# Side-chain choices in a nanobody against shikimate kinase

The target was shikimate kinase from Bacillota.

Target sequence: MNKNIVLIGMPGCGKSTLSKIMAKRLNKPVIDMDDYIESHEEKTIKEMFDISEAFFRDVESKYSILLGELNSHIIATGGGIVKRKENITNLKKNSVIVFINRPVDDIVGDIDVRTRPLLSKGVEAVYSLYNERIHLYKGYCDIEINNVGEIQKVADLIIEKVQLYKVENNQ

Starting nanobody, numbered sequentially along the chain: EVQLVESGGGLVQPGRSLTLSCAASGSTISDEIMGWYRQAPGKQRELVAAIARSRTVYADSVKGRFTISRDNAKNSIYLQMNSLRPEDTALYYCARLNLKDLSRDYWGQGTQVTVSS

Modelled complex:
Amino acid sequence: MNKNIVLIGMPGCGKSTLSKIMAKRLNKPVIDMDDYIESHEEKTIKEMFDISEAFFRDVESKYSILLGELNSHIIATGGGIVKRKENITNLKKNSVIVFINRPVDDIVGDIDVRTRPLLSKGVEAVYSLYNERIHLYKGYCDIEINNVGEIQKVADLIIEKVQLYKVENNQ
Amino acid sequence: EVQLVESGGGLVQPGRSLTLSCAASGSTISDEIMGWYRQAPGKQRELVAAIARSRTVYADSVKGRFTISRDNAKNSIYLQMNSLRPEDTALYYCARLNLKDLSRDYWGQGTQVTVSS
């Protein structure tokens, strides 16, 4: 398999954990896009947002081009990757896009708001963010997965659905 | 309403063959992902074979022994199972899947295959 597997979804939906499990099972490299950006820009995402959201989004779009040219990687993205269609277009060049749909109530229960700048406004902000973005996640994805139940089984299901995607799309 | 009905299961000796059938009603299957899944006692359900248009995929454990096919005129899929082994014993399910919209997934009731001496 030559395509990347890109995970999209709300902050707190399980993208980071699932990407690591999948990478181990598939024996493939994993990138957390937010970590990658911070490392290469030598700035935290918070520092970039302190300049402006647009500053961070421009940086995010730059890295969507770079990561979209990779092969056979598991890539976990930031929750806002879907705010610009160009990010998805860039990533889709050689990737299957998987939407990790975790119930918003479960996300609220687990929030660490100190590490997620768009969630610093608490619980109400999470629901507002969900309402703003849910149609983008569903519209842009190739595969939707419900993250409910045991995380190991969710990873197995993602891997199975990617296999079925390849059958459907002549890959 | 879409319904999937499996048939063709039974008790067979190791090394023998069975053909499973799945008849769909309520919608055509010609443009859909169709698959056979199985669940052995105490185990998770696993994908056995899937077909989309003319492309197929098989679980490693059944490659070379099992063949999935589709007959659009009969709105049916089939699973030809050759060289059966005791570890193939399971309840076999037919499924119609939509990768973008999980509410459009449909499952049959299952047909039992038992491979025993």

All structures and outcomes below were predicted by a structural model, and none was verified by measurement.

## CDR2, CDR1 and the target's C-terminal end

The first design carried the binder substitution Arg55Lys in CDR2, where arginine lay against target Val167 and hydrogen-bonded to Asn170. It ranked far worse than the start, so arginine stayed. Lysine only grazed target Val167, Asn170 and Gln171. Since the charge was unchanged, arginine's longer reach and broad guanidinium group probably mattered.

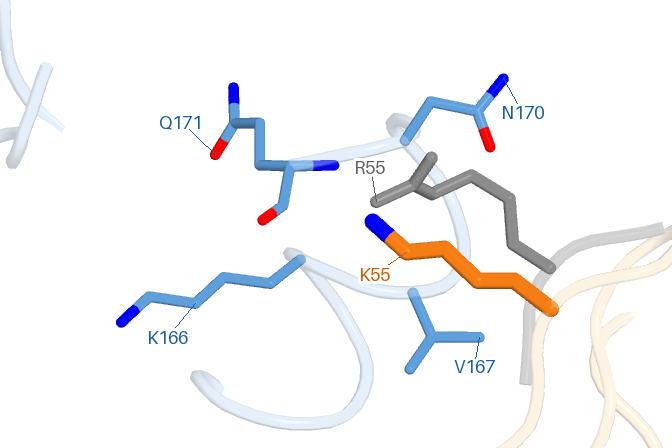
Arg55Lys beside target Val167, Asn170 and Gln171, with the old side chain gray, the new one orange and target residues blue. Dashes in these pictures mark polar contacts in a single prediction; only those that persist from model to model count as bonds in the text.

Ser54Gly changed the neighboring CDR2 residue, which had no lasting contact with the target. This variant came out ahead in the prediction and became the working design, the basis for subsequent substitutions and comparisons. Glycine made no lasting contact either, and binder Arg55 lost its hydrogen bond to target Asn170, so the contacts did not explain the gain. Glycine may have eased the turn of the loop.

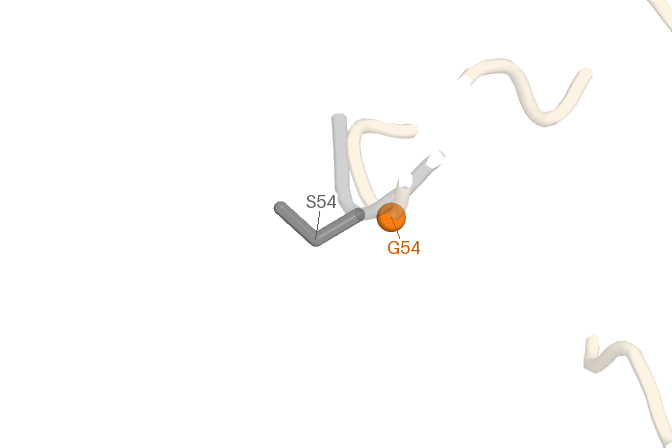
Ser54Gly, with no target residue near enough to draw.

In CDR1, Ile33Asn put an amide in place of a hydrophobic side chain that rested on target Glu168. The modelled interaction became much weaker. Asparagine touched target Leu164 and hydrogen-bonded to Glu168, but contacts shifted elsewhere: binder Tyr37 lost its hydrogen bond to target Glu160, and binder Gln44 left target Lys153. The new polar contact apparently could not replace a hydrophobic fit.

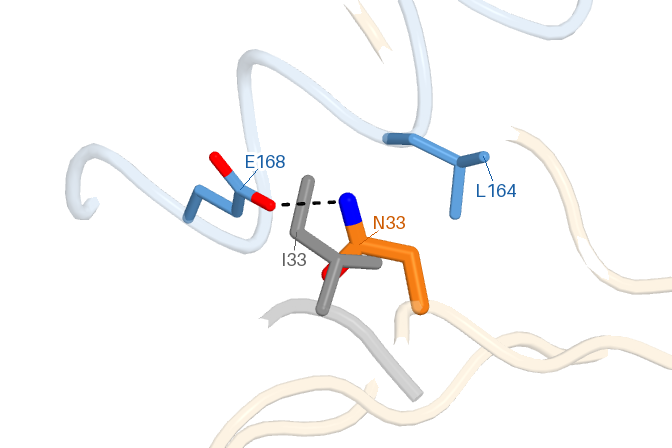
Ile33Asn beside target Leu164 and Glu168.

## CDR3 and CDR1 along the helix and strand

Lys100Tyr altered a CDR3 residue that hydrogen-bonded to the backbone of target Gly139 and leaned on Cys141. The design ranked far worse, and the model could not place the binder reliably. A likely cause was the loss of lysine's ammonium group, which suits the exposed backbone carbonyls at the end of a helix.

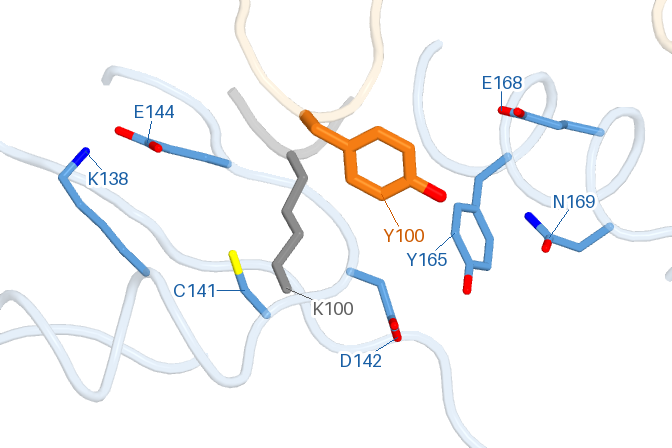
Lys100Tyr with target residues including Lys138, Cys141 and Asp142.

Leu99Glu introduced a charge at the adjacent CDR3 position. Leucine sat among target Ile143, Lys161, Leu164 and Tyr165, while its backbone hydrogen-bonded to that of Glu144. The substitution was expected to reduce affinity sharply. The binder adopted a different pose, with glutamate merely brushing target Tyr36 and His40, presumably because burying a carboxylate in the original, largely hydrophobic pocket was too costly.

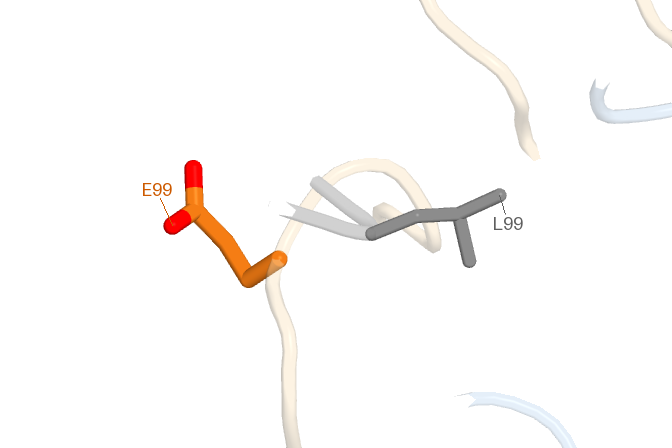
Leu99Glu, with the earlier binder overlaid on the variant's pose and no target residue near enough to draw.

Lys100Leu placed a hydrocarbon side chain where the binder's lysine met target Gly139 and Cys141. It fell far behind in the prediction. No dependable pose emerged, consistent with a need for the charged hydrogen-bond donor that leucine's side chain lacks.

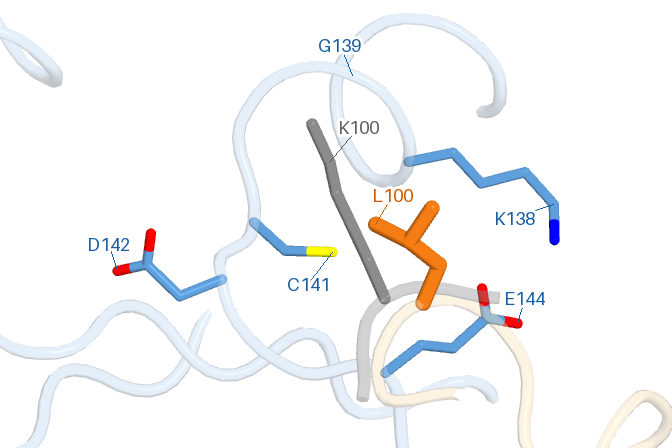
Lys100Leu laid onto the earlier design's pose, near target Lys138, Gly139 and Cys141.

Ile33Ala shortened the CDR1 side chain lying on target Glu168 to a methyl group. This design ranked far below the working design, and its placement on the target was uncertain. Taken with the asparagine result, this suggested that the position needed bulk as well as hydrophobicity.

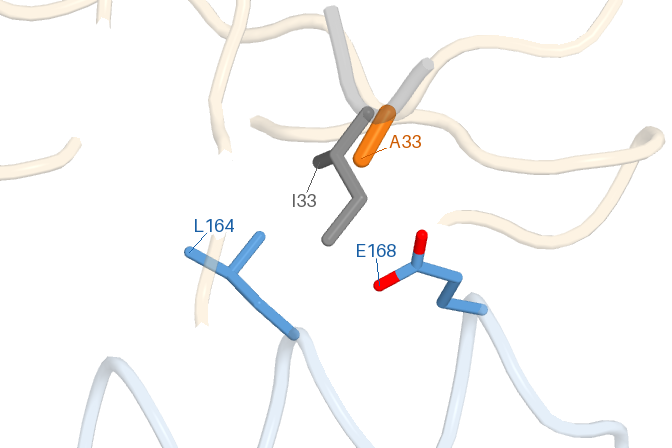
Ile33Ala beside target Leu164 and Glu168.

Leu99Ile exchanged the CDR3 leucine for its isomer in the pocket between target Ile143 and the helix bearing Leu164 and Tyr165. The modelled interaction weakened greatly, and no trustworthy pose was found. Isoleucine has the same volume but branches closer to the backbone, so shape seemed to matter as well as chemistry.

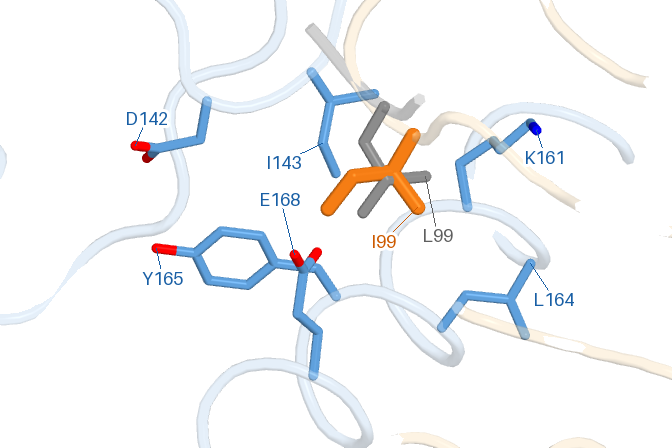
Leu99Ile with target Ile143, Lys161, Leu164 and Tyr165.

Further along CDR3, Leu102Lys put a positive charge where leucine rested against target Glu144. The design ranked worse. Lysine formed no salt bridge with that glutamate and only skimmed target Asn146, while binder Val57 lost contact with target Gln163. The lost packing probably outweighed the new contacts between binder Lys100 and target Cys141 and Asp142.

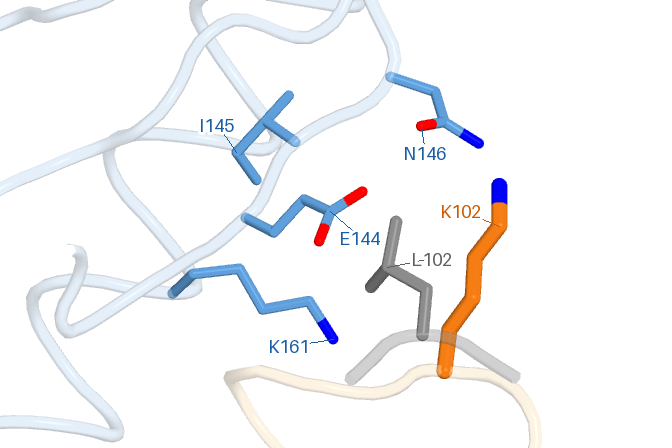
Leu102Lys near target Glu144, Asn146 and Lys161.

Leu99Trp brought a large aromatic ring to the binder position enclosed by target Ile143, Lys161, Leu164 and Tyr165. Predicted affinity dropped steeply. The model settled on no convincing pose, most likely because the indole was too big for the pocket.

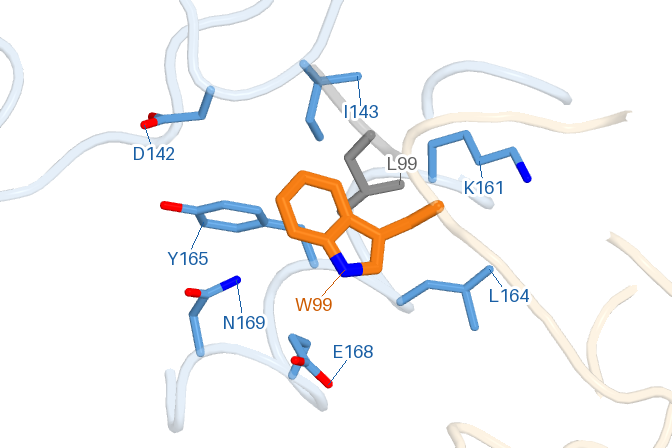
Leu99Trp with target Ile143, Lys161, Leu164 and Tyr165.

## The helix face around target Glu168

Ala52Leu enlarged a CDR2 residue that sat against target Val167 and Glu168. The variant came out far behind the working design, which still carried only Ser54Gly. Leucine touched the same residues, but binder Val57 parted from target Gln163 and binder Leu102 from target Glu144. Binder Lys100 also switched its hydrogen bond from target Gly139 to Lys138. The added bulk may have tilted the binder on the helix.

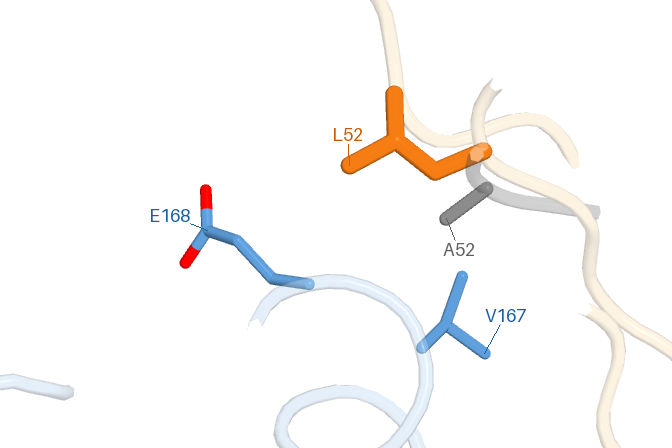
Ala52Leu beside target Val167 and Glu168.

Ile33Leu moved the branch point of the CDR1 side chain that contacted target Glu168. It was expected to enhance affinity and joined Ser54Gly in the working design. Leucine reached target Leu164 as well as Glu168, and binder Leu47 also met Leu164, although binder Leu99 lost contact with target Ile143. Asparagine had reached the same two residues, so the benefit plausibly came from presenting a well-shaped hydrophobic surface to them.

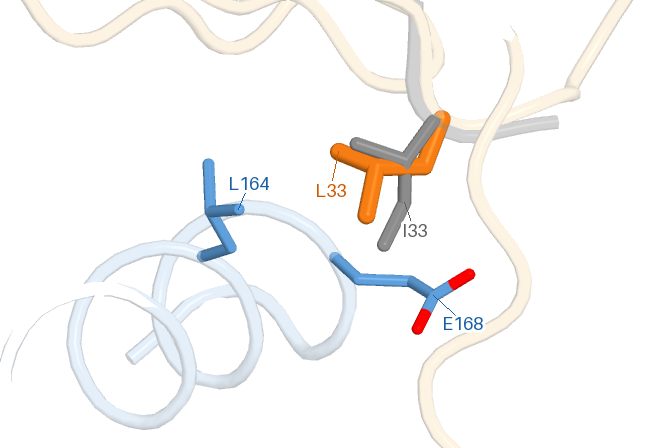
Ile33Leu beside target Leu164 and Glu168.

## The edges of the interface

Leu102His placed an imidazole at the CDR3 position touching target Glu144. The ranking hardly moved, and leucine was retained. Histidine preserved the contact and added a hydrogen bond to the backbone of Glu144, a gain perhaps offset by the cost of stripping water from a polar ring.

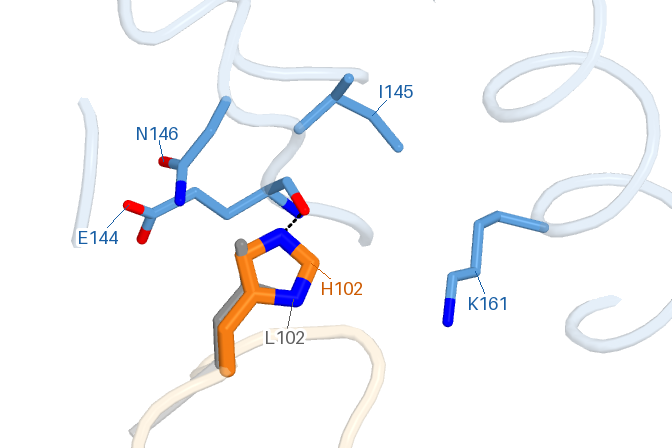
Leu102His near target Glu144, Ile145 and Asn146.

Tyr58Phe removed the hydroxyl from a CDR2 residue with no persistent target contact. The modelled interaction was essentially unchanged, so tyrosine stayed. Phenylalanine did not engage the target either, suggesting that the hydroxyl contributed little to the interface.

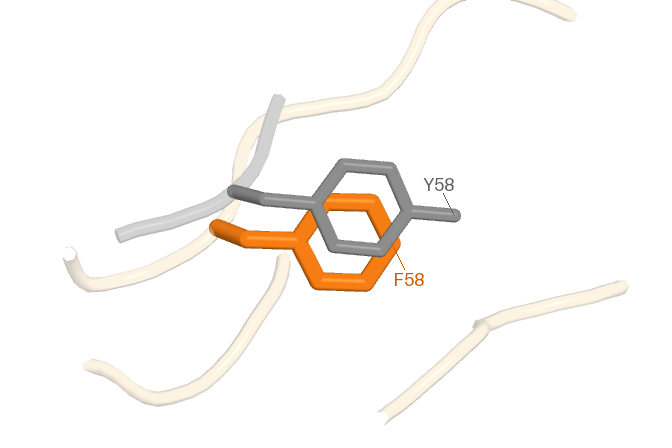
Tyr58Phe, with no target residue near enough to draw.

## CDR3 at the pocket and its rim

Leu99Thr put a small polar side chain where the binder's leucine nestled against target Lys161, Leu164 and Tyr165. The design ranked far worse. Threonine still touched Leu164 and Tyr165 and hydrogen-bonded to target Glu168, but the backbone bond to Glu144 disappeared, as did the bond from binder Lys100 to target Gly139. The loop appeared to have slipped away from the target's strand.

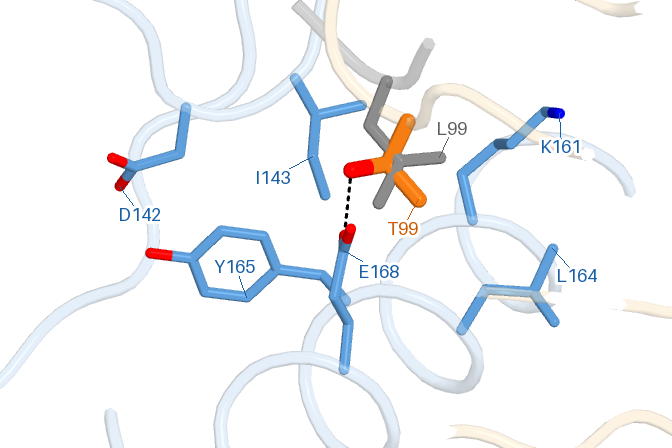
Leu99Thr with target Lys161, Leu164, Tyr165 and Glu168.

Lys100Val replaced the CDR3 lysine, which now hydrogen-bonded to the backbones of target Gly139 and Cys141. A large loss of affinity was predicted. Valine lay against target Asp142 and made neither bond. As with tyrosine and leucine, the probable shortcoming was the absence of a long, positively charged donor.

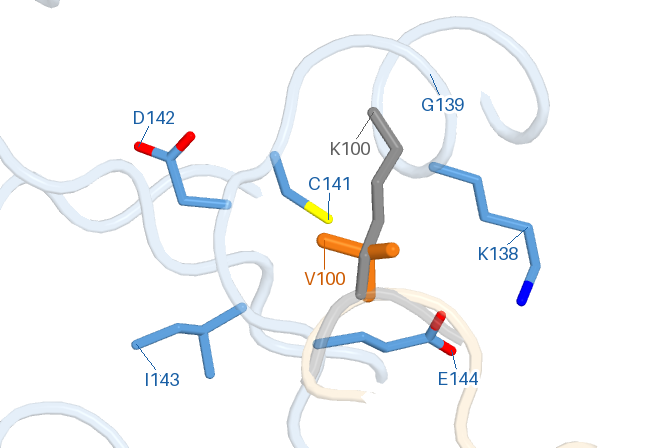
Lys100Val near target Gly139, Cys141 and Asp142.

Leu99Tyr set a phenol ring at the binder position that filled the pocket and paired with the backbone of target Glu144. The modelled interaction became far weaker. Tyrosine contacted target Tyr165 and Glu168 and hydrogen-bonded to Asn169, while CDR3 lost its bonds to target Glu144 and Gly139. As with threonine, a new bond to the helix seemed poor compensation for losing the strand.

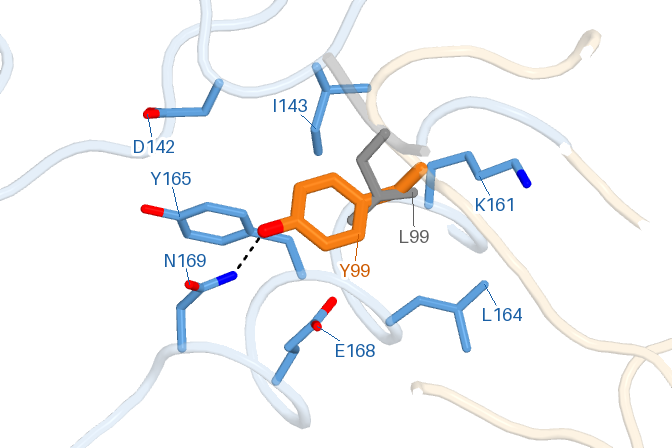
Leu99Tyr with target Leu164, Tyr165, Glu168 and Asn169.

Leu102Pro introduced a cyclic residue where the CDR3 leucine met target Glu144. It ranked better and was kept. Proline held the same contact, and binder Asp101 moved close to target Glu144, a normally unfavorable pairing of like charges. The contacts therefore did not account for the gain, although proline may have stiffened the loop in a suitable shape.

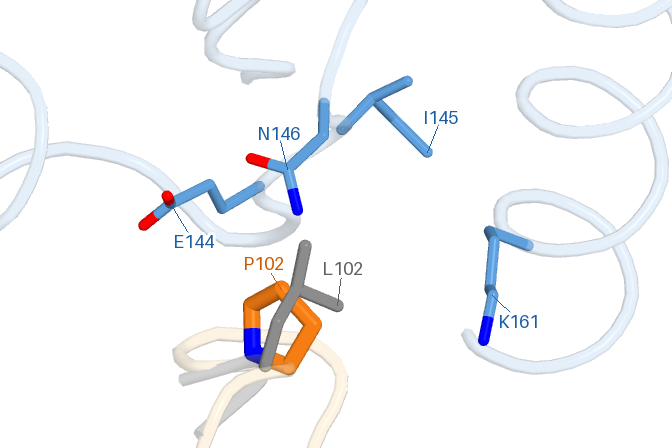
Leu102Pro near target Glu144, Ile145 and Asn146.

## The interface as a whole

The best design overall combined Ile33Leu, Ser54Gly and Leu102Pro. It ranked far better than the start, and its interface was predicted with confidence.

Final sequence: EVQLVESGGGLVQPGRSLTLSCAASGSTISDELMGWYRQAPGKQRELVAAIARGRTVYADSVKGRFTISRDNAKNSIYLQMNSLRPEDTALYYCARLNLKDPSRDYWGQGTQVTVSS

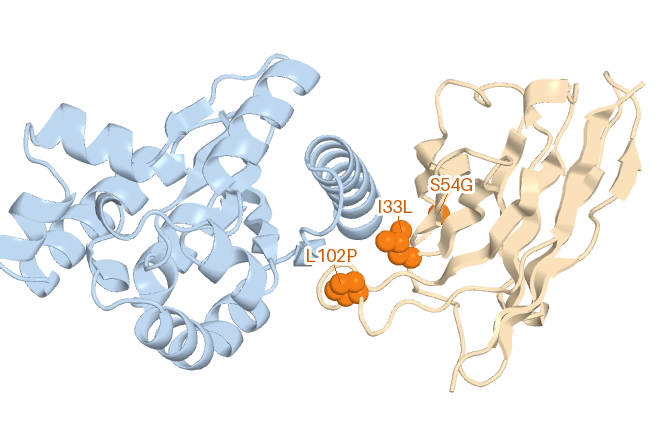
The final complex, with the target pale blue, the binder pale orange and Ile33Leu, Ser54Gly and Leu102Pro marked by orange spheres.

The predictions favored a binder anchored through CDR3. Position 99 called for leucine, fitted against target Lys161, Leu164 and Tyr165 with its backbone paired to Glu144; acidic, aromatic and beta-branched replacements all fared much worse. Position 100 called for lysine, which in the final model bonded to the backbones of target Lys138, Gly139 and Cys141. At position 102, proline was preferred beside target Glu144, leucine and histidine were tolerated, and lysine was disfavored.

Along the target's C-terminal helix, the predictions favored a binder with a sizeable hydrophobic residue at 33, preferably leucine, a small alanine at 52, glycine at 54 and arginine over lysine at 55. Binder Tyr37, Gln44, Leu47 and Val57 also contacted this helix but were never varied. The changes to avoid, according to the model, were extra bulk at 52 or 99, removal of the charged donor at 100, and trading hydrophobic fit at 33 or 99 for a new hydrogen bond.